Student: The target is a HIT domain-containing protein from Pseudomonadota.

Target sequence: MHKPFELDRQLLADTLPVGDLPMCRVLLMNDSRYPWLVLVPRRSGLVELDALDRHDRIAVMDDVHCATGALRRACSIDKINLGALGNVVRQLHLHVIGRTHADRAWPAPVWGNGSAIAYPQDAASTRVSTLAGYLAVTRDFRVTEGD

Starting nanobody, numbered sequentially along its chain: QVQLVESGGGPVEAGGSLRLSCAASGRDVSGYNLAWFRQAPGKEREFLSVLNWIAGKTSIADSVKGRFTMSRDPAKITVYLQMNGLKPEDTAVYYCAARPPMGFLPFDRPESYGDWGQGTQVTVSS

Here is the predicted structure of the unmutated complex.
């Protein structure tokens, strides 16, 4: 049988679980400097976006749309950055990052710009709960176990 | 800086079990990854496990999966390594290490960790 979907160990180490949209596992990057979601399509062995068929690529982008909406409702945002890098973590994952003109890296990308500042525990719980609430406007969202 | 103090090492017979402890202090570790490594004489440090403190999630190296488990006690700010089915090749100094979230830096590389304990010796007799 095919291998079930498993989240990359590096993503597990660096993120906080939020929940599942129809196609993607939703994670919060543990960096309080930016409201930063990471979306991981739940397909075993998936490394690149172009390995998905058209139907699944559309599902991924619909999830990005939902994630963007949740960020805008939870935070003041001047611009959304969308990216997929993958030089360290091969598992396909898409970054959806809320940016403001006052944020630390503006106007540069967030990568390579200073050190991450982890969430304090209470702030992490609050942001996860808030984002999960806004994502739940879609009927297919499910909260990650142990959130 | 995070200060880390390992304990619980010592001699043990093959097939036996040992639980190592690592007490963390010096600053709030709630955003940190805490990890276990080991180093046998003449060898490089080997990754064993890592814990994302806030999420409470662990990852275990394949070489020890099924025999070793990592856990935490939030009240004591302590992580544990439970080692079962010990073999002579598990003989090493066991180190606790800490890092803040590093984004895309590999969690299984010793170079990714900025804070280390002094280690505790585990010796497994045949």
């Amino acid at each position: 049988m095919h291998k079930p979907f498993e989240l990359d160990r590096q993503l597990l180490a660096d993120t906080l679980p939020v929940g599942d949209l129809p196609m993607c596992r939703v994670l919060l990057m543990n960096d309080s400097r930016y409201p930063w979601l990471v979306l991981v399509p739940r397909r075993s062995g998936l490394v690149e976006l172009d390995a998905l068929d058209r139907h699944d690529r559309i599902a991924v982008m619909d999830d990005v749309h939902c994630a963007t909406g949740a960020l805008r409702r939870a935070c003041s945002i001047d611009k959304i950055n969308l990216g997929a890098l993958g030089n360290v973590v091969r598992q396909l994952h898409l970054h959806v990052i809320g940016r403001t003109h006052a944020d630390r890296a503006w106007p540069a990308p967030v990568w390579g710009n200073g050190s991450a500042i982890a969430y304090p525990q209470d702030a992490a719980s609050t942001r996860v709960s808030t984002l999960a609430g806004y994502l739940a406007v879609t009927r297919d969202f499910r909260v990650t176990e142990g959130d | 800086q995070v200060q880390l103090v390992e304990s619980g090492g010592g001699p043990v017979e093959a097939g036996g079990s040992l639980r190592l402890s690592c007490a963390a202090s010096g600053r709030d570790v709630s955003g940190y990854n805490l990890a276990w490594f080991r180093q046998a004489p003449g060898k490089e440090r080997e990754f064993l496990s890592v814990l994302n403190w806030i999420a409470g999630k662990t990852s275990i190296a394949d070489s020890v999966k099924g025999r070793f488990t990592m856990s935490r006690d939030p009240a004591k700010i302590t992580v544990y390594l439970q080692m079962n089915g010990l073999k002579p090749e598990d003989t090493a100094v066991y180190y606790c290490a800490a890092r803040p979230p590093m984004g895309f830096l590999p969690f299984d590389r010793p170079e990714s960790y900025g804070d280390w304990g002094q280690g505790t010796q585990v010796t497994v007799s045949s």

Tutor: All the structures and binding effects described here are computed predictions, not laboratory measurements.

Student: Estimate whether the binder mutations Ala55→Val and Arg99→Ile improve, impair or maintain binding.

Tutor: They likely impair it. In the binder, Ala55 of CDR2 only grazes the target's Thr15, Leu16 and Pro17, while Arg99 of CDR3 forms a salt bridge with target Asp14. The mutant cannot be placed reliably, so its contacts are unknown. Isoleucine has no charge to offer Asp14, a plausible cost, although valine may also contribute.

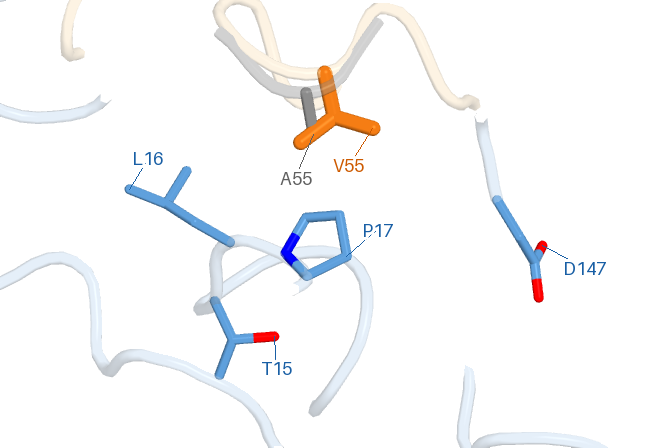
Ala55→Val, with the old side chain in gray, the new one in orange, and target Thr15, Leu16 and Pro17 in blue. In every panel, a dashed line is a polar contact in that particular model; the description keeps to bonds found in a majority of the models.

Student: State how Ala55→Asn with Phe104→Tyr alters the interaction.

Tutor: It is predicted to be diminished. Phe104 in CDR3 lightly brushes target Val88, and Ala55 is similarly peripheral. Both replacements add size and polarity, which may be awkward beside nonpolar side chains, but no dependable complex emerges to show this.

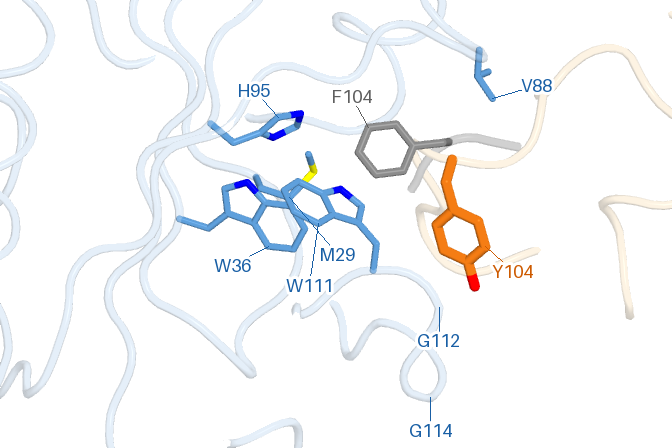
Phe104→Tyr, with target residues including Val88, His95 and Trp111.

Student: Would Gly31→Leu with Phe107→His compromise the binder's hold?

Tutor: Yes, it likely would. Gly31 in CDR1 hardly reaches the target, but Phe107 in CDR3 rests against target Arg9, Gln10 and Ala13, its backbone hydrogen-bonded to Gln10. The new arrangement is uncertain. Histidine may be too polar for that patch, or leucine may restrict the loop.

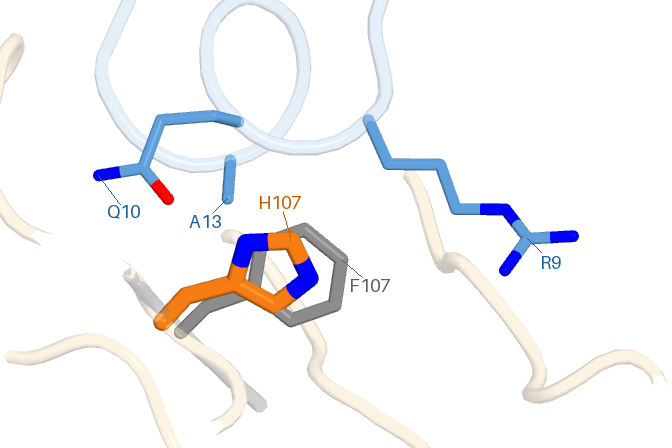
Phe107→His beside target Arg9, Gln10 and Ala13.

Student: Tell me whether Ile54→Val with Gly103→Glu improves affinity.

Tutor: No, predicted affinity drops. Ile54 in CDR2 lies against target Leu16, Gln121 and Ala124, and Gly103 in CDR3 skims target Asp14. With no trustworthy model of the mutant, I can only infer that the shorter valine loses packing or that glutamate repels Asp14.

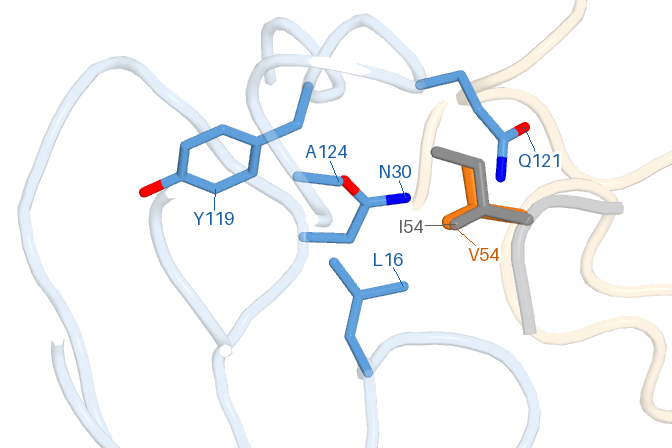
Ile54→Val among target Leu16, Tyr119, Gln121 and Ala124.

Student: Estimate the effect of Ala55→Ile with Pro101→Ser on binding.

Tutor: They likely impair it. Pro101 in CDR3 sits against target Asn30 and Ala118. Serine would offer less nonpolar surface and loosen the loop, while isoleucine could crowd position 55. The mutant's placement is too doubtful to settle which matters.

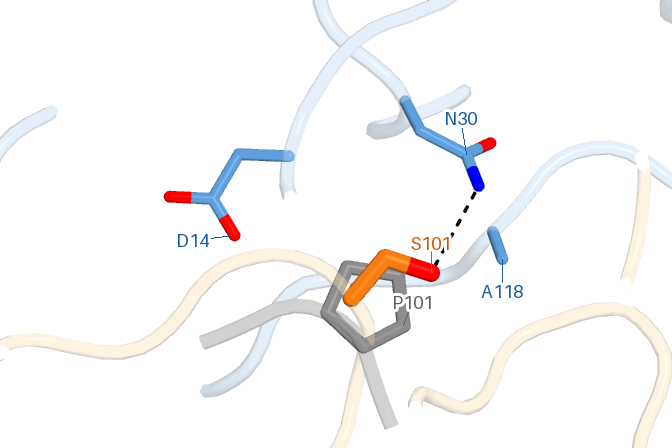
Pro101→Ser near target Asp14, Asn30 and Ala118.

Student: How do Asn33→Leu and Arg99→Thr alter the interaction?

Tutor: The modelled interaction is diminished. Asn33 in CDR1 touches target Ala13 and hydrogen-bonds to its backbone. Leucine's side chain cannot make that bond, and threonine cannot replace the salt bridge to target Asp14. Either loss could explain why no convincing complex appears.

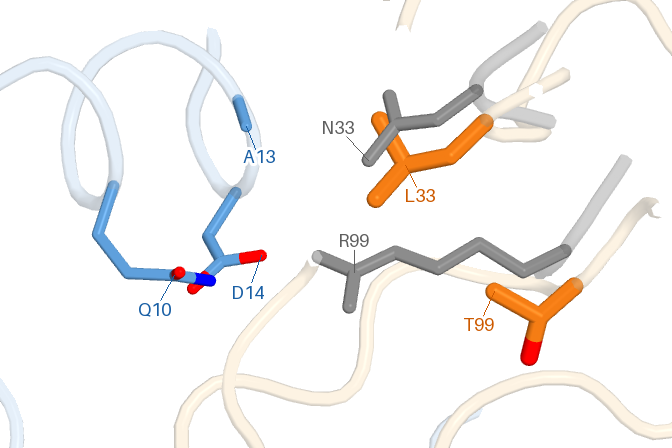
Asn33→Leu and Arg99→Thr, with target Gln10, Ala13 and Asp14.

Student: Would Ile54→Leu compromise the hold?

Tutor: Unlikely; the hold is predicted to tighten, and this mutant replaces the starting design as the parent sequence. Leucine keeps the contacts with target Leu16 and Gln121 and meets Tyr119 in place of Ala124. The two side chains are equal in size, so shape is the probable reason: branching farther from the backbone may fit this surface better.

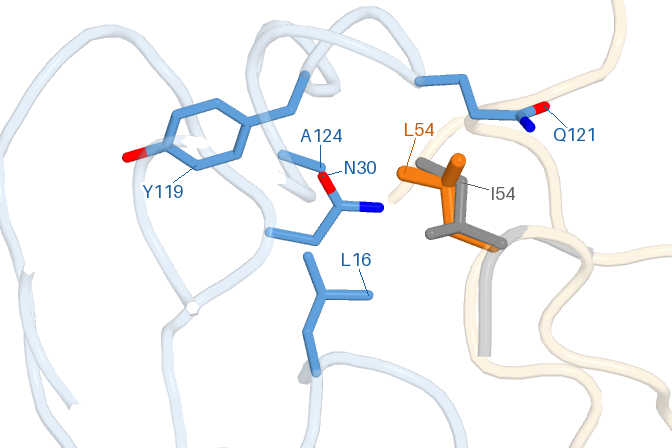
Ile54→Leu among target Leu16, Tyr119, Gln121 and Ala124.

Student: Does Ser59→Tyr improve affinity over that parent sequence?

Tutor: No, predicted affinity drops sharply. Ser59 in CDR2 lies against target Arg9, and with tyrosine there the binder finds no reliable position. This is a lone mutation, which suggests there is too little room beside Arg9 for a large ring.

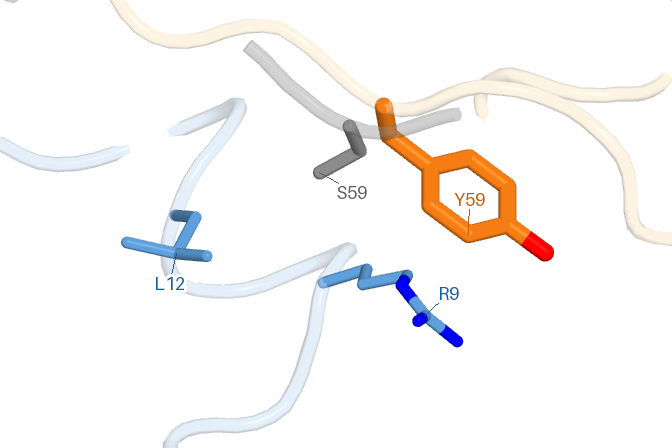
Ser59→Tyr beside target Arg9 and Leu12.

Student: Estimate whether Leu54→Phe with Lys57→Gly improves, impairs or maintains binding.

Tutor: It likely impairs it severely. Leu54 contacts target Leu16, Tyr119 and Gln121, while Lys57 in CDR2 leans on target Leu12 and forms a salt bridge with target Asp147. Glycine removes that side chain entirely, and phenylalanine may overfill its site, though the mutant's contacts are unresolved.

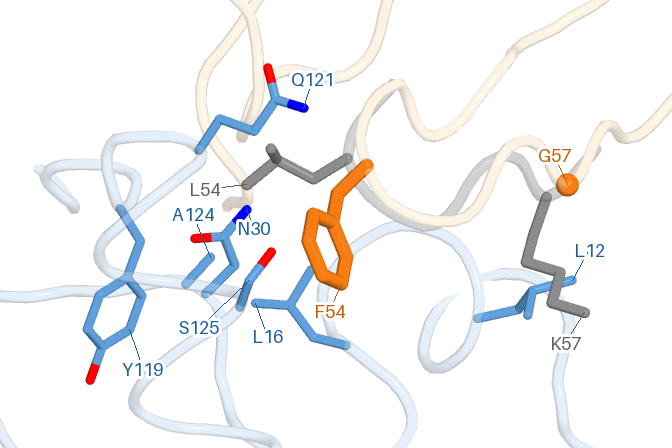
Leu54→Phe and Lys57→Gly, with target residues including Leu12, Leu16, Tyr119 and Gln121.

Student: State how Ala55→Met alters the interaction.

Tutor: It is predicted to be greatly diminished. Alanine's light touch on target Thr15, Leu16 and Pro17 gives way to a complex that cannot be modelled with confidence. This round isolates position 55 and suggests that space there is tight, consistent with the pairs containing valine, asparagine and isoleucine.

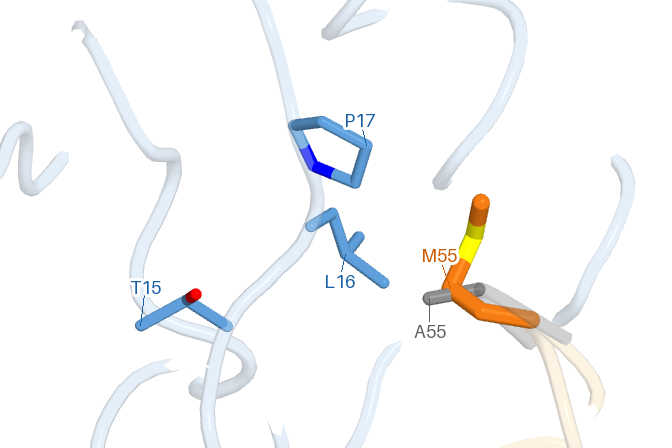
Ala55→Met beside target Thr15, Leu16 and Pro17.

Student: Would Pro101→Phe with Phe107→Val compromise the hold?

Tutor: Unlikely; it is expected to tighten greatly, and both mutations enter the parent sequence. Phe101 meets target Asn30 and Ala118, as proline does. Val107 retains the packing with target Arg9, Gln10 and Ala13 and the backbone hydrogen bond to Gln10.

Elsewhere, binder Phe47 and Val50 now reach target Arg9, and binder Leu54 reaches target Ala124. The salt bridges from binder Lys57 to target Asp147 and from binder Asp62 to target Arg9 disappear. Perhaps valine lets the target helix settle closer while the new ring covers more surface, but neither mutation can be credited alone.

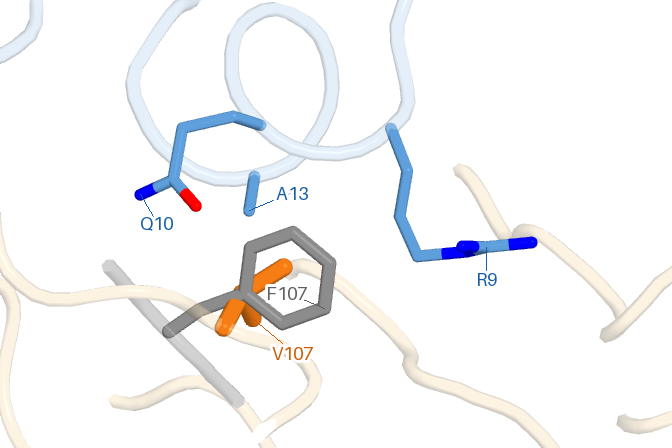
Phe107→Val beside target Arg9, Gln10 and Ala13.

Student: Tell me whether Phe101→Leu with Val107→Phe improves affinity.

Tutor: No, computed affinity falls steeply, and no credible bound structure remains. This removes the ring beside target Asn30 and Ala118 and restores the bulk beside target Arg9, Gln10 and Ala13. It plausibly undoes the previous round's fit, but again both positions change together.

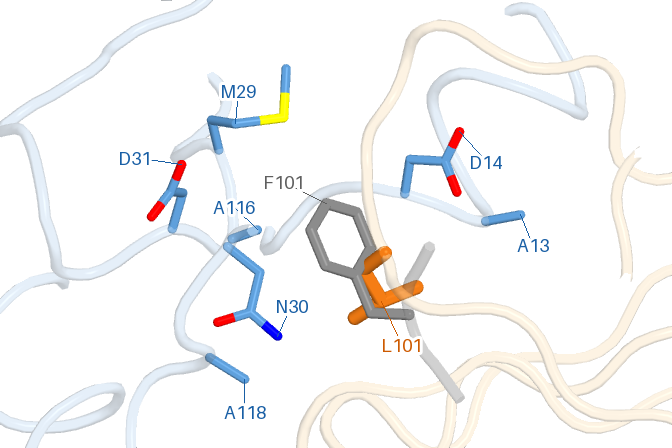
Phe101→Leu, with target residues including Asp14, Asn30 and Ala118.

Student: Estimate what Asn33→Lys with Phe101→Leu does to binding.

Tutor: It likely impairs it greatly, leaving the new contacts undetermined. Lysine puts a long, charged chain where asparagine bonds to the backbone of target Ala13. Leucine may also cover target Asn30 and Ala118 less well than a flat ring. Both rounds with Leu101 fare badly, though neither isolates it.

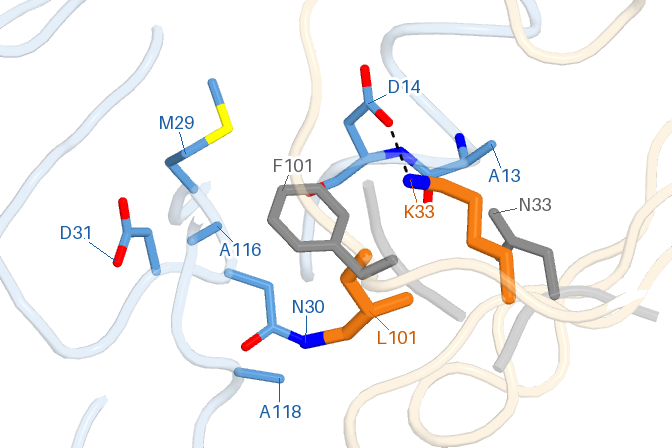
Phe101→Leu and Asn33→Lys, with target residues including Ala13, Asp14, Asn30 and Ala118.

Student: How do Ala55→Ser and Lys57→Leu alter the interaction?

Tutor: The predicted interaction is enhanced, and both are carried forward. In the parent sequence, Ala55 now rests on target Leu16, whereas serine only brushes Leu16 and Pro17. Leu57 keeps lysine's contacts with target Leu12 and Pro17 but gives up a hydrogen bond to the backbone of target Glu145. The contacts alone do not explain the gain. Leucine may better suit those nonpolar neighbours, with serine small enough to fit.

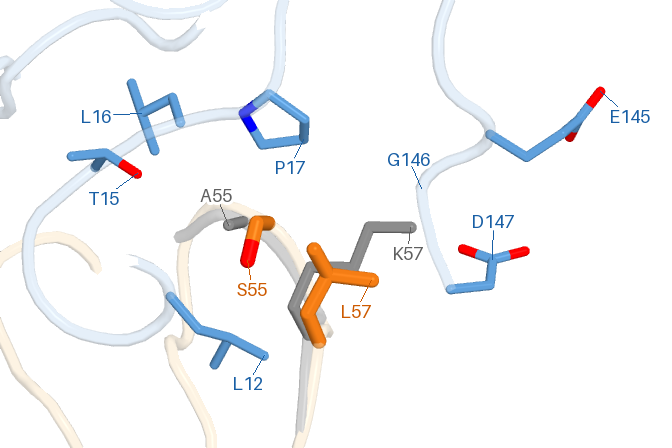
Lys57→Leu and Ala55→Ser, with target residues including Leu12, Leu16, Pro17 and Glu145.

Student: Would Pro106→Ile compromise the hold?

Tutor: Unlikely; the predicted hold stays about the same, so the parent sequence keeps proline. Pro106 in CDR3 just grazes target Gln10. Isoleucine does likewise and also skims target Val88, apparently too lightly to matter. Binder Phe101 regains packing with target Ala118, absent in the parent's model, without a clear benefit.

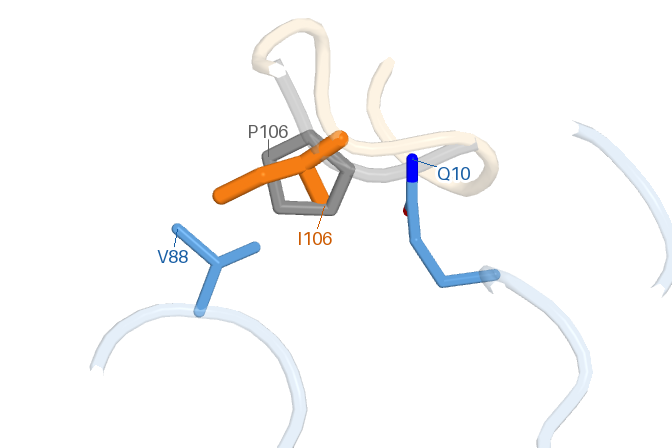
Pro106→Ile near target Gln10 and Val88.

Student: Does Met102→Lys with Leu105→Arg improve affinity?

Tutor: Yes, predicted affinity improves, and both CDR3 mutations are kept. Met102 makes glancing contact with target Asp14 and Ala116, and lysine does so with Ser115 and Ala116. Where Leu105 scarcely meets target Gln10, Arg105 hydrogen-bonds to it through the binder's backbone, restoring a bond present in the starting design. Binder Phe101 also regains target Ala118. Neither new side chain forms a salt bridge, so the benefit may come from how the loop sits.

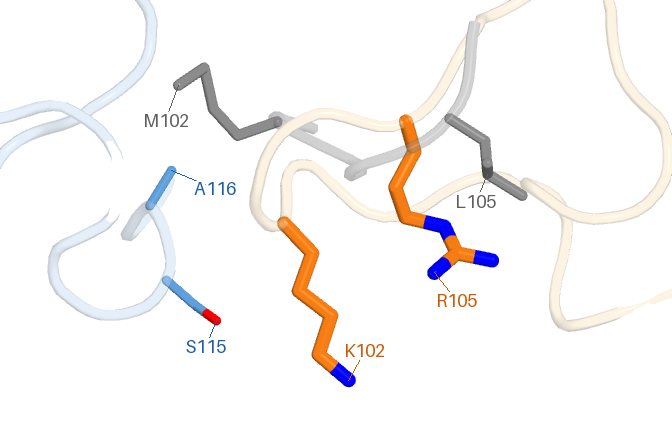
Met102→Lys and Leu105→Arg, with the old binder overlaid on the new pose, near target Ser115 and Ala116.

Student: Which design comes out best overall?

Tutor: The one carrying Ile54→Leu, Ala55→Ser, Lys57→Leu, Pro101→Phe, Met102→Lys, Leu105→Arg and Phe107→Val. It is predicted to bind far better than the starting nanobody, and its interface is modelled with confidence.

Final sequence: QVQLVESGGGPVEAGGSLRLSCAASGRDVSGYNLAWFRQAPGKEREFLSVLNWLSGLTSIADSVKGRFTMSRDPAKITVYLQMNGLKPEDTAVYYCAARPFKGFRPVDRPESYGDWGQGTQVTVSS

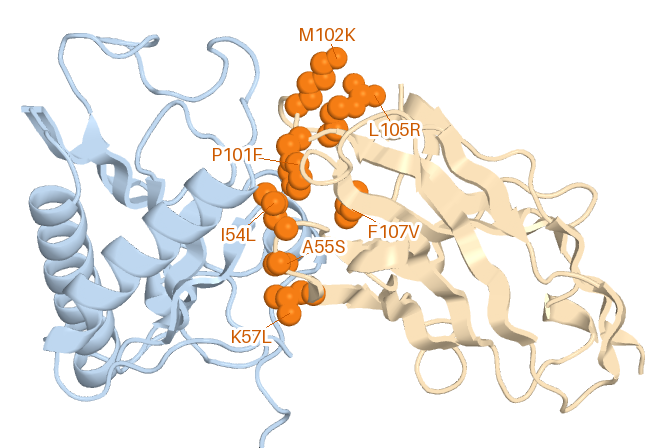
The whole final complex, with the target in pale blue, the binder in pale orange, and side chains that differ from the start as orange spheres.

Student: What does this target want from a binder?

Tutor: The predictions favor a close fit around the target helix spanning Arg9 to Asp14. The binder's polar anchors are Asn33 and Asn52, which bond to the target backbone at and around Ala13, and Arg99, which pairs with target Asp14. Binder Phe47, Val50, a small Ser59 and a compact Val107 gather around target Arg9. The binder's backbone bonds to that arginine at Ile60 and to target Gln10 at positions 105 and 107, while binder Lys65 pairs with target Glu6.

Around that core, they favor well-shaped nonpolar side chains on the binder: Leu54 against target Leu16 and Gln121, Leu57 against Leu12 and Pro17, Phe101 against Asp14, Asn30 and Ala118, and Phe104 against Gln10 and Val88. Among the retained mutations, only Leu54 is supported on its own; the others, including Lys102 and Arg105, are supported as pairs.

The predictions argue most directly against bulky side chains at binder positions 55 and 59. Less certainly, because those mutations come in pairs, they also discourage replacing Asn33, Arg99 or Phe101.